# Mutating a nanobody against an AbiTii domain-containing protein

The surface this nanobody covers on its target, an AbiTii domain-containing protein from Sphingobacteriaceae, is built from helices, strands and loops. Aromatic and aliphatic side chains lie there among charged groups and exposed backbone. All structures and binding outcomes described here come from computational prediction, and none has been measured.

Target sequence: MSSNHIFFLQEVINDLIKTDGSIEPALFKLNYFARLIKNQELLDYTDAEINGYKGKEPPGYRKAIATLTVTLQSGAYSQIKEVPISMLEEPFNTHFLYQGVYEGIKVIESMGLKSHKNDSPLIRVDLPLEMIPYIQPAALKLYRSNISIQVVGAMITANANIIIQIPSTVKSKLLAFCMELADHFGYDIEIKSFNEKQTVNNHFVTNYIKNEITNNGDGNVNNTGNDSNLEATIAVKAPD

Starting nanobody: EVQLVESGGGLVQAGGSLRLSCVASGIIIGNYAIAWYRQPPGNERDWVATIFRIFKFYADSVKGRFTVSRDNAKNTLYLQMNSLEPEDTATYYCWDNKNKIWGQGTLVTVSS

The two are predicted to dock like this:
């Protein structure tokens, strides 16, 4: 710990309060700060917001309520219909309630500009054909007919408003974080002094990130990480 | 541009094991369906396994012997194949359901 470096928190705040700028510069500066203080939680958070959520679930502010739609086919004709996710059997009836946005902040800001100028972009995830047996009973119950119909495709979509809201939410959360840092350590943070009490100071930073930034969504997030050993097999399939 | 590259194929004795890998680029695979298919010599491609988020699906012919998994940090799909049989001989392909793109394939030969 031979560095006598000062981190100028006001520069981050200035980036966040700009009315016409990206929040990416503030994220880069906080990523740099995380490296100077050796805080893994801040480093991982800022890296994920910059580069996208690879190998982990995004925070709740990146999750939107999802809609399930199916393509119904009868002979040569097809149509797209909604199926309430609540009609699916467990675990699908909870797992599909929310759709995450995994892209980095610059991609999201770009998507928001297109949404503002044109039609709202849809967040779309095609379901694999192997999911059809788990969806078809609910779809047929809703849309039964004298004519034979079958589900030939399914899709999860989410409201595009979240694309516009994510940058504003990150800005608000990071500004609040910067104000807490200022209250605790001042606006000119001497890295050497911070690191002399590194365990205590990083406990504060880590707990803030976990409690106020990343865990500020709903408390029932079923897809909070990488793959579990959970297996959706024929045993969860509805009876024929 | 989305690209899928399979590896890990080879020659193995019946009863043996292999692990196949599929490295994806241009897509974050954690949210989208990625699948394994196989094409036995002179036959059509058959579905083997799919991973979609936390859900895993298997063809009846491979249940209990094959395990699909994913390392999201490496953006890589795996197929662990145990108790291999000569009927498992095929070229194995990775399939990206979002972009409708196949990998190049990796050959698995199971000798009796």
């Amino acid at each position: 710990m031979s560095s006598n470096h000062i981190f100028f928190l006001q520069e981050v705040i200035n980036d966040l309060i700009k009315t016409d700028g990206s929040i990416e510069p503030a994220l880069f500066k906080l990523n740099y700060f995380a490296r100077l203080i050796k805080n893994q939680e801040l480093l991982d958070y800022t890296d994920a917001e910059i580069n996208g959520y690879k190998g982990k679930e995004p925070p709740g502010y990146r999750k939107a309520i999802a809609t399930l739609t199916v393509t119904l086919q009868s002979g040569a004709y097809s149509q797209i219909k909604e199926v309430p996710i609540s009609m699916l059997e467990e675990p699908f009836n909870t797992h599909f309630l929310y759709q995450g946005v995994y892209e980095g902040i610059k991609v999201i800001e770009s998507m928001g500009l297109k949404s503002h100028k044109n039609d709202s972009p849809l967040i779309r995830v095609d379901l694999p054909l192997e999911m059809i047996p788990y969806i078809q009973p609910a779809a047929l119950k809703l849309y039964r007919s004298n004519i034979s119909i079958q589900v030939v495709g399914a899709m999860i979509t989410a409201n595009a408003n979240i694309i516009i809201q994510i940058p504003s939410t990150v800005k608000s959360k990071l500004l609040a974080f910067c104000m807490e840092l200022a209250d605790h350590f001042g606006y000119d943070i001497e890295i050497k002094s911070f690191n002399e009490k590194q365990t205590v100071n990083n406990h504060f930073v880590t707990n803030y990130i976990k409690n106020e930034i990343t865990n500020n969504g709903d408390g029932n997030v079923n897809n909070t990480g990488n793959d579990s050993n959970l297996e959706a097999t024929i045993a969860v399939k509805a009876p024929d | 541009e989305v690209q899928l590259v399979e590896s890990g194929g080879g020659l193995v004795q019946a009863g043996g094991s292999l692990r196949l890998s599929c490295v994806a680029s241009g897509i974050i695979i954690g949210n989208y369906a990625i699948a394994w298919y196989r094409q036995p010599p002179g036959n059509e491609r058959d579905w083997v396994a799919t991973i979609f988020r936390i859900f895993k699906f298997y063809a009846d012919s491979v249940k209990g012997r094959f395990t699909v998994s994913r390392d999201n940090a490496k953006n890589t799909l795996y197929l662990q194949m145990n108790s291999l049989e000569p009927e498992d001989t095929a070229t194995y392909y990775c399939w990206d359901n979002k972009n409708k793109i196949w990998g190049q394939g990796t050959l698995v030969t199971v000798s009796s």

Residues are numbered sequentially along each chain, without an antibody numbering scheme. Mutations are always in the binder.

## Design 1

The predicted outcome for Y32A with N97Q, compared with the starting design, is a large loss. Binder Tyr32 in CDR1 rests against target Val125, while Asn97 in CDR3 only grazes target Asp126 to Pro128. Alanine removes the aromatic ring, but the mutant has no reliable pose, and neither mutation can be singled out.

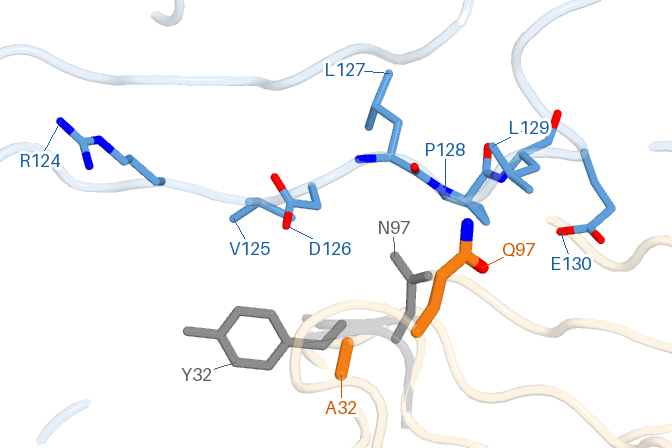
Y32A and N97Q, laid onto the earlier pose near target Val125 to Pro128, with old side chains gray, new ones orange and target residues blue. Throughout, dashed lines are the polar contacts of just the one model drawn; some don't hold up in repeat predictions, and the text doesn't count them.

## Design 2

F52R with F57L produces much looser predicted binding than the best design so far. In CDR2, Phe52 sits on target Phe96, Val125, Leu127 and Pro128, and Phe57 meets target Glu130, Met131 and Ala232. The mutant cannot be placed with confidence, plausibly because arginine brings a charge onto a nonpolar patch.

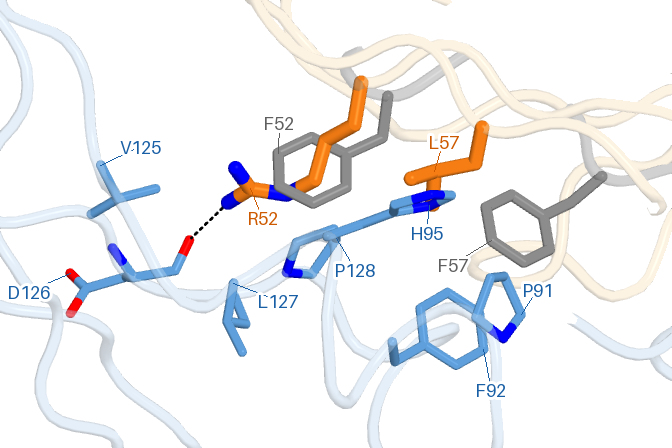
F52R and F57L with target Val125, Leu127 and Pro128.

## Design 3

The binder is changed by I28Y and K56N, with no net effect on modelled binding. In CDR1, Tyr28 trades contact with target Lys54 for packing on Tyr102 and a hydrogen bond to the Gly55 backbone. In CDR2, position 56 loses its packing on target Glu231 and its backbone bond to Ala232. These changes may cancel, and neither is kept.

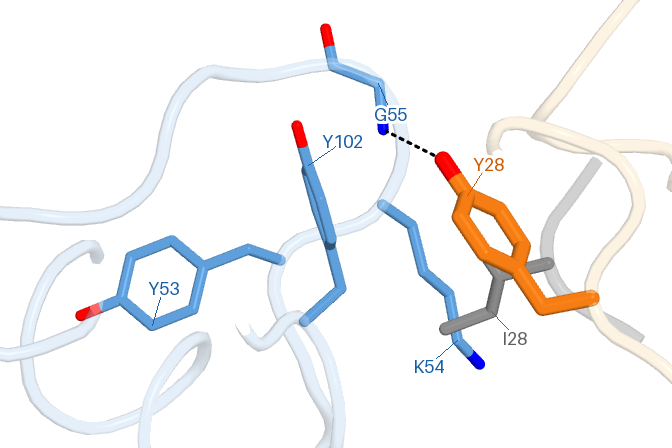
I28Y beside target Lys54, Gly55 and Tyr102.

## Design 4

Combining F52R, I54M and Y58M greatly weakens predicted binding. In CDR2, Ile54 originally touches target His95 and Leu230, while Tyr58 hardly reaches target Glu231. No dependable pose emerges. Since F52R also appears in design 2, suspicion falls on exchanging that ring for a charge.

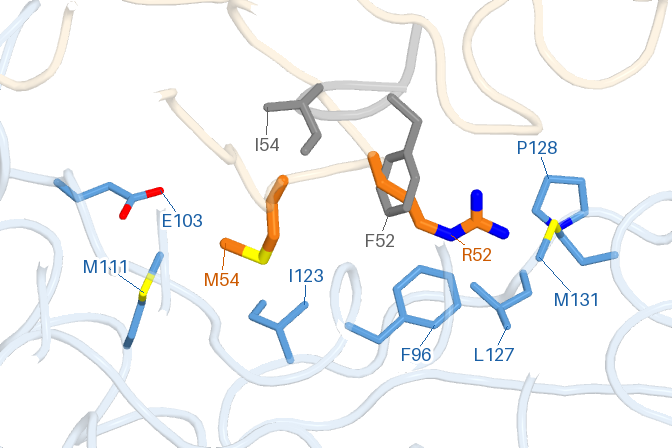
F52R and I54M with target Phe96, Leu127 and Met131.

## Design 5

For I28V with F55Q, the computed outcome is a large loss against the best design so far. Binder Phe55 in CDR2 nestles among target Pro91, Phe92, His95, Phe96 and Ala232. Polar glutamine probably suits this largely hydrophobic site poorly, though the pose is uncertain and shortening binder Ile28 beside target Lys54 may contribute.

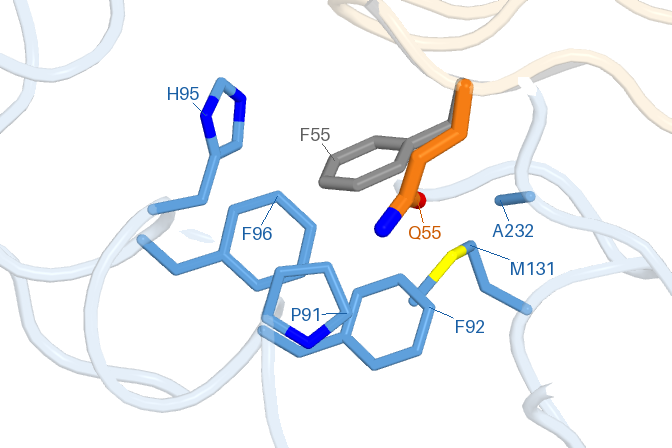
F55Q, laid onto the earlier pose among target Phe92, His95 and Phe96.

## Design 6

F52T with I54Y produces far looser modelled binding. Threonine is too small to cover the target patch around Leu127 as Phe52 does, and tyrosine adds bulk near target His95. Either could matter, and there is no trustworthy pose to consult.

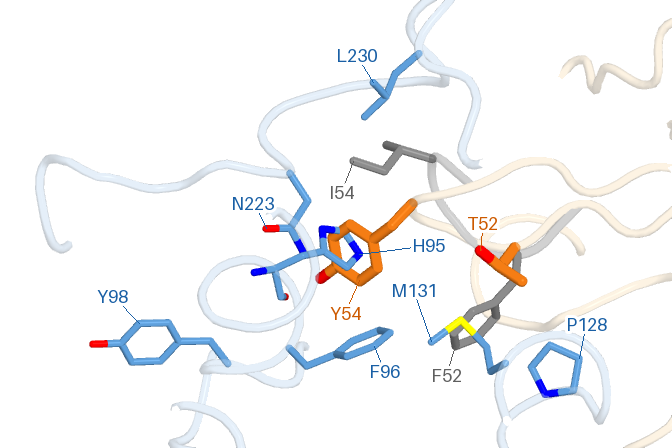
F52T and I54Y, laid onto the earlier pose near target His95, Phe96 and Pro128.

## Design 7

The binder receives R53E and I54L, and predicted binding is impaired. In CDR2, Arg53 lies along target His95 and Phe96 and hydrogen-bonds to Gln99, whereas Glu53 offers only a hydrogen bond to His95. Binder Leu54 makes little contact, and Tyr32 leaves target Val125. The shorter, acidic side chain at 53 may explain part of the loss.

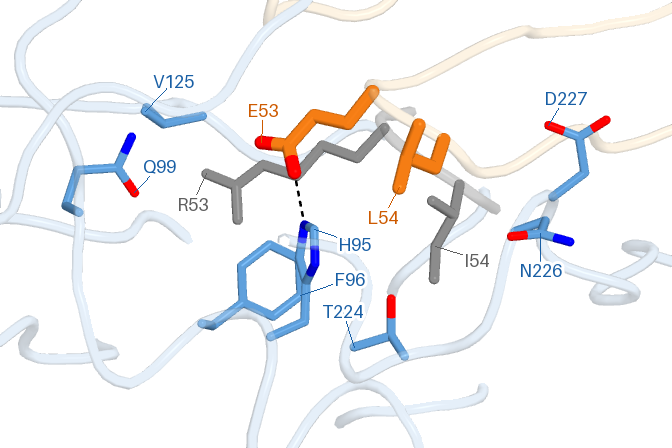
R53E and I54L with target His95, Phe96 and Gln99.

## Design 8

F55N with F57M sharply weakens computed binding. The binder gives up the ring facing target Phe92 and Phe96 and the ring facing Met131, and no convincing pose remains. As in design 5, a polar amide at position 55 is a likely liability.

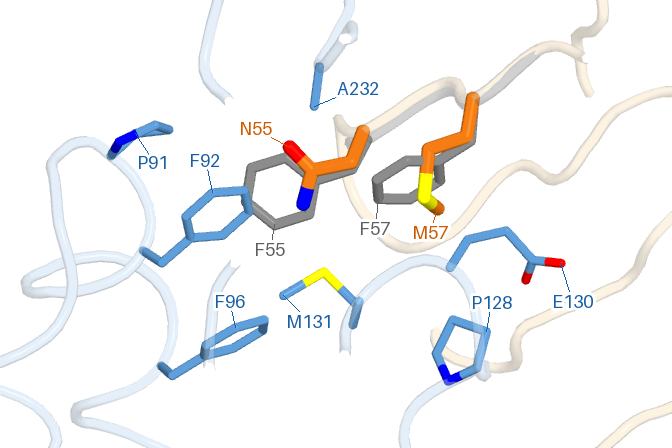
F55N and F57M, laid onto the earlier pose near target Phe92, Phe96 and Met131.

## Design 9

The predicted outcome for K56T with N99R is a wash. The pose shifts: binder Thr56 merely brushes target Ala235, without the backbone bond to Ala232, and binder Ile28 leaves target Lys54. Position 99 in CDR3 makes no lasting contact before or after. The contacts do not explain why these losses cost so little. The starting design remains the best so far.

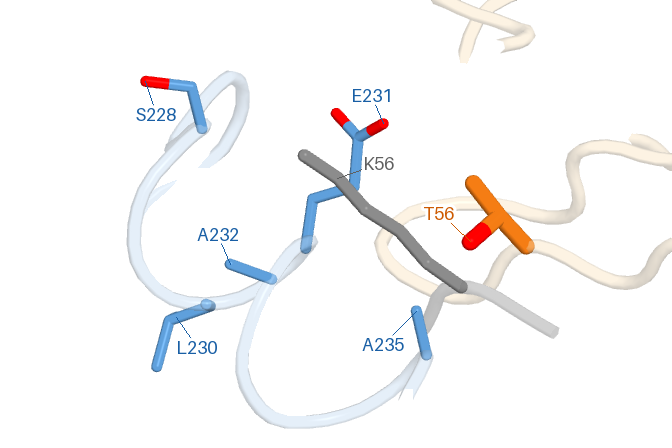
K56T near target Glu231, Ala232 and Ala235.

## Design 10

K56R with F57L produces tighter predicted binding. Binder Arg56 forms a salt bridge with target Asp227, and its backbone pairs with Ser228 and Leu230 in place of Ala232. Binder Leu57 still covers target Glu130 and Met131, and binder Phe52 and Phe55 now reach Met131 too. The charge pair and the added packing may both help. Both mutations are carried forward.

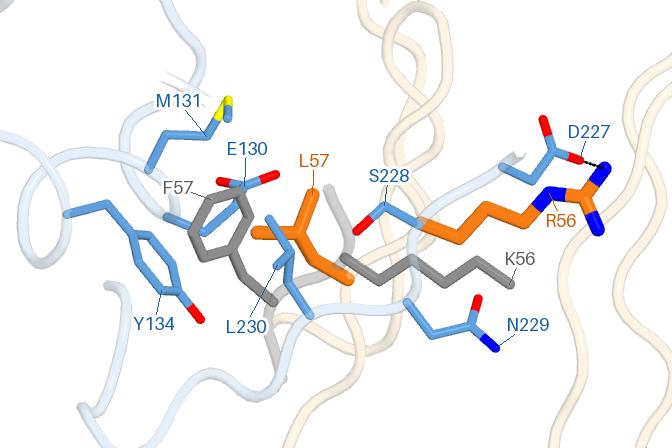
K56R and F57L with target Met131, Asp227 and Leu230.

## Design 11

The binder is changed by F52W, R53Y and Y58N, and a large predicted impairment follows. Trp52 stays on the hydrophobic patch but misses target Val125, while binder Phe55 loses target Met131. Tyr53 hydrogen-bonds to target Glu57 instead of Gln99, and Asn58 adds a backbone bond to target Ala232. The bulkier rings may disturb the fit more than new bonds can repay.

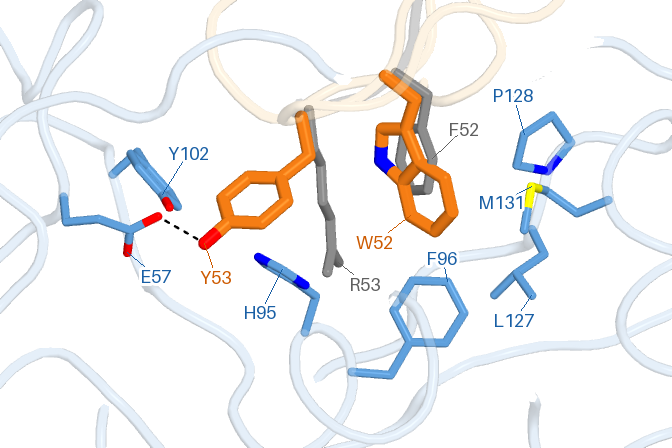
F52W and R53Y with target Glu57, His95, Phe96 and Leu127.

## Design 12

Together, Y32D, L57Y and W95N greatly weaken modelled binding. Beforehand, binder Tyr32 skims target Glu103, Leu57 lies on target Glu130, Met131 and Leu230, and Trp95 in CDR3 touches target Pro239. Each replacement is more polar, but with the pose unresolved, the cause stays open.

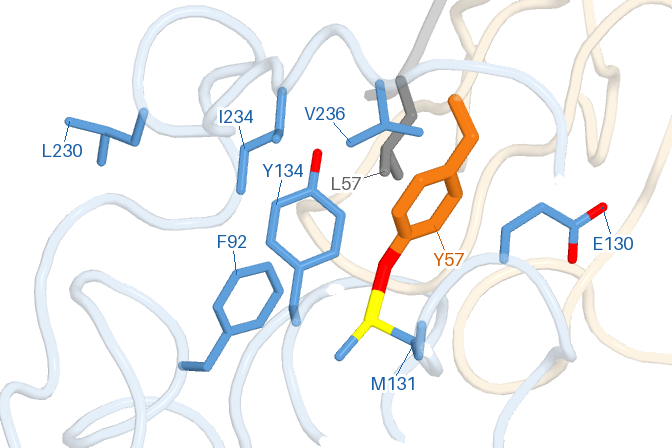
L57Y near target Glu130, Met131 and Tyr134.

## Design 13

For N31T with K98N, the computed outcome against the best design so far is a gain. In CDR1, Thr31 keeps the contact with target Tyr102. In CDR3, Lys98 has no steady partner, whereas Asn98 hydrogen-bonds to the backbone of target Arg124 and Asp126. A short amide suits exposed backbone, making this a plausible explanation, although the pose also shifts and neither mutation is tested alone. Both are kept.

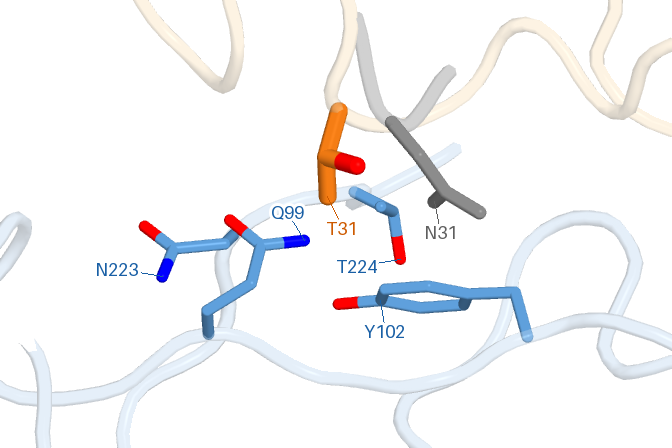
N31T near target Gln99 and Tyr102, with the old binder laid onto the new pose.

## Design 14

G30E, R56T and L57F produce tighter predicted binding than design 13. In CDR1, Glu30 reaches target Tyr102 and hydrogen-bonds to the Gly55 backbone, where glycine has no side chain to offer. Position 56 surrenders its salt bridge, by now with target Glu231, for backbone pairing with Ala232 and Ile234, consistent with threonine's preference for strands. The restored Phe57 adds packing on target Ile234. All three are carried forward, and they share the credit.

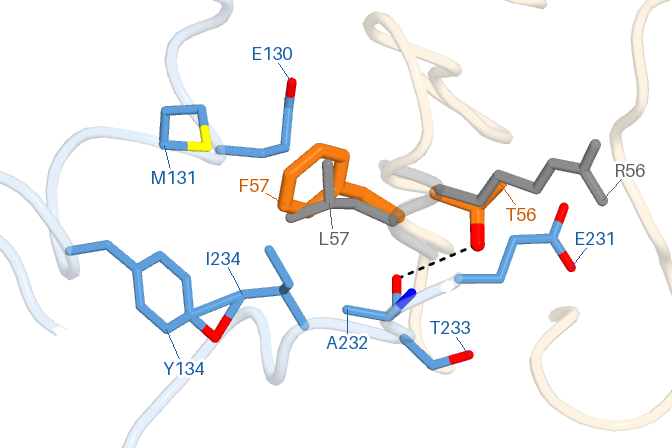
R56T and L57F with target Met131, Ala232 and Ile234.

## Design 15

The binder takes on I28H and T56Y, and modelled binding suffers. His28 keeps target Lys54 and Tyr102 but exchanges Gly52 for Glu103. Tyr56 leans on target Asn229, and its backbone pairing moves to Leu230 and Glu231. Leaving the strand at Ala232 and Ile234 may be costly in this design. Neither mutation is kept.

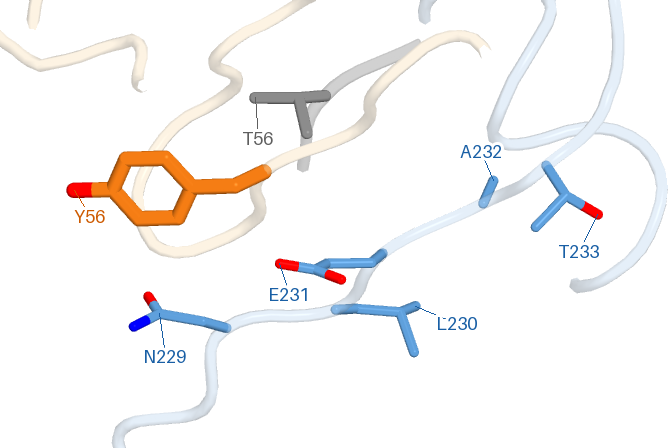
T56Y alongside target Asn229 to Thr233.

## Design 16

R53K with F57L leaves predicted binding essentially unchanged. Lys53 retains contact with target Phe96 and the hydrogen bond to Gln99, as another long, positive side chain might. Leu57 holds target Glu130 and Met131 while swapping Ile234 for Val236, suggesting that a ring is optional here. Design 14 remains the best so far.

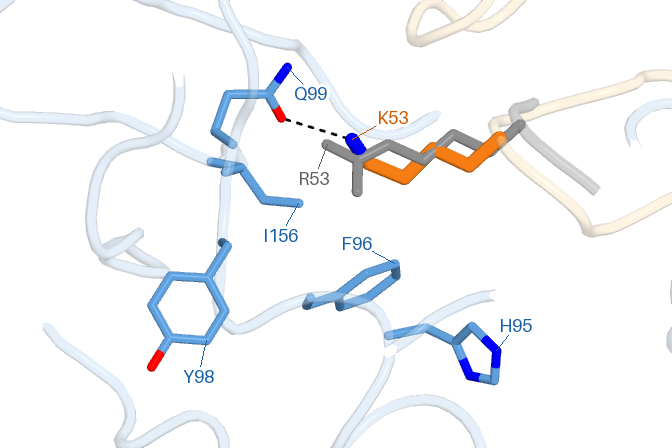
R53K with target His95, Phe96 and Gln99.

## Design 17

The computed outcome for R53K with F55M, against the best design so far, is a wash. Lys53 preserves the contacts with target His95, Phe96 and Gln99. Met55 touches only target Phe92, so hydrophobic character may matter more here than the ring's full reach. Neither mutation is adopted.

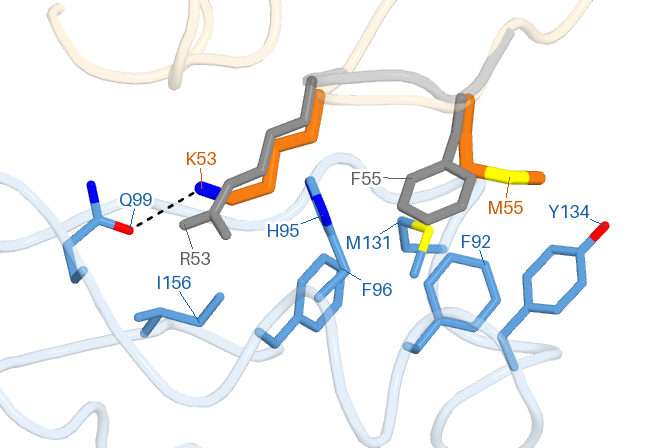
R53K and F55M with target Phe92, His95, Phe96 and Gln99.

## The resulting nanobody

Design 14 is the best overall, with a confidently modelled interface and much stronger predicted binding than the starting nanobody. Its net mutations are G30E, N31T, K56T and K98N.

Final sequence: EVQLVESGGGLVQAGGSLRLSCVASGIIIETYAIAWYRQPPGNERDWVATIFRIFTFYADSVKGRFTVSRDNAKNTLYLQMNSLEPEDTATYYCWDNNNKIWGQGTLVTVSS

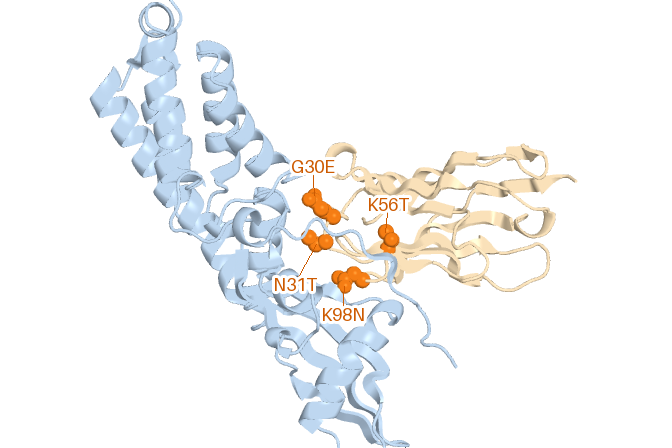
The final complex, with the target pale blue, the binder pale orange and side chains that differ from the start as orange spheres.

## What this target wants from a binder

The predictions favor a hydrophobic center in CDR2. That means phenylalanine at binder position 52 over target Phe96, Val125, Leu127 and Pro128, phenylalanine or methionine at 55 against target Phe92, and phenylalanine or leucine at 57 against target Met131. Beside them, arginine or lysine at 53 reaches target Gln99.

Around this center, the predicted gains accompany hydrogen bonds to target backbone: from binder Glu30 to Gly55, from Asn98 to Arg124 and Asp126, and from Thr56 to Ala232 and Ile234. Context matters, since Thr56 makes no such pairing in design 9.

The predictions disfavor designs that replace binder Phe52, put a polar amide at 55, place glutamate or tyrosine at 53, put tyrosine at 56 or 57, or strip the ring from Tyr32. Each of these mutations is tested only alongside others, so its individual cost remains an inference.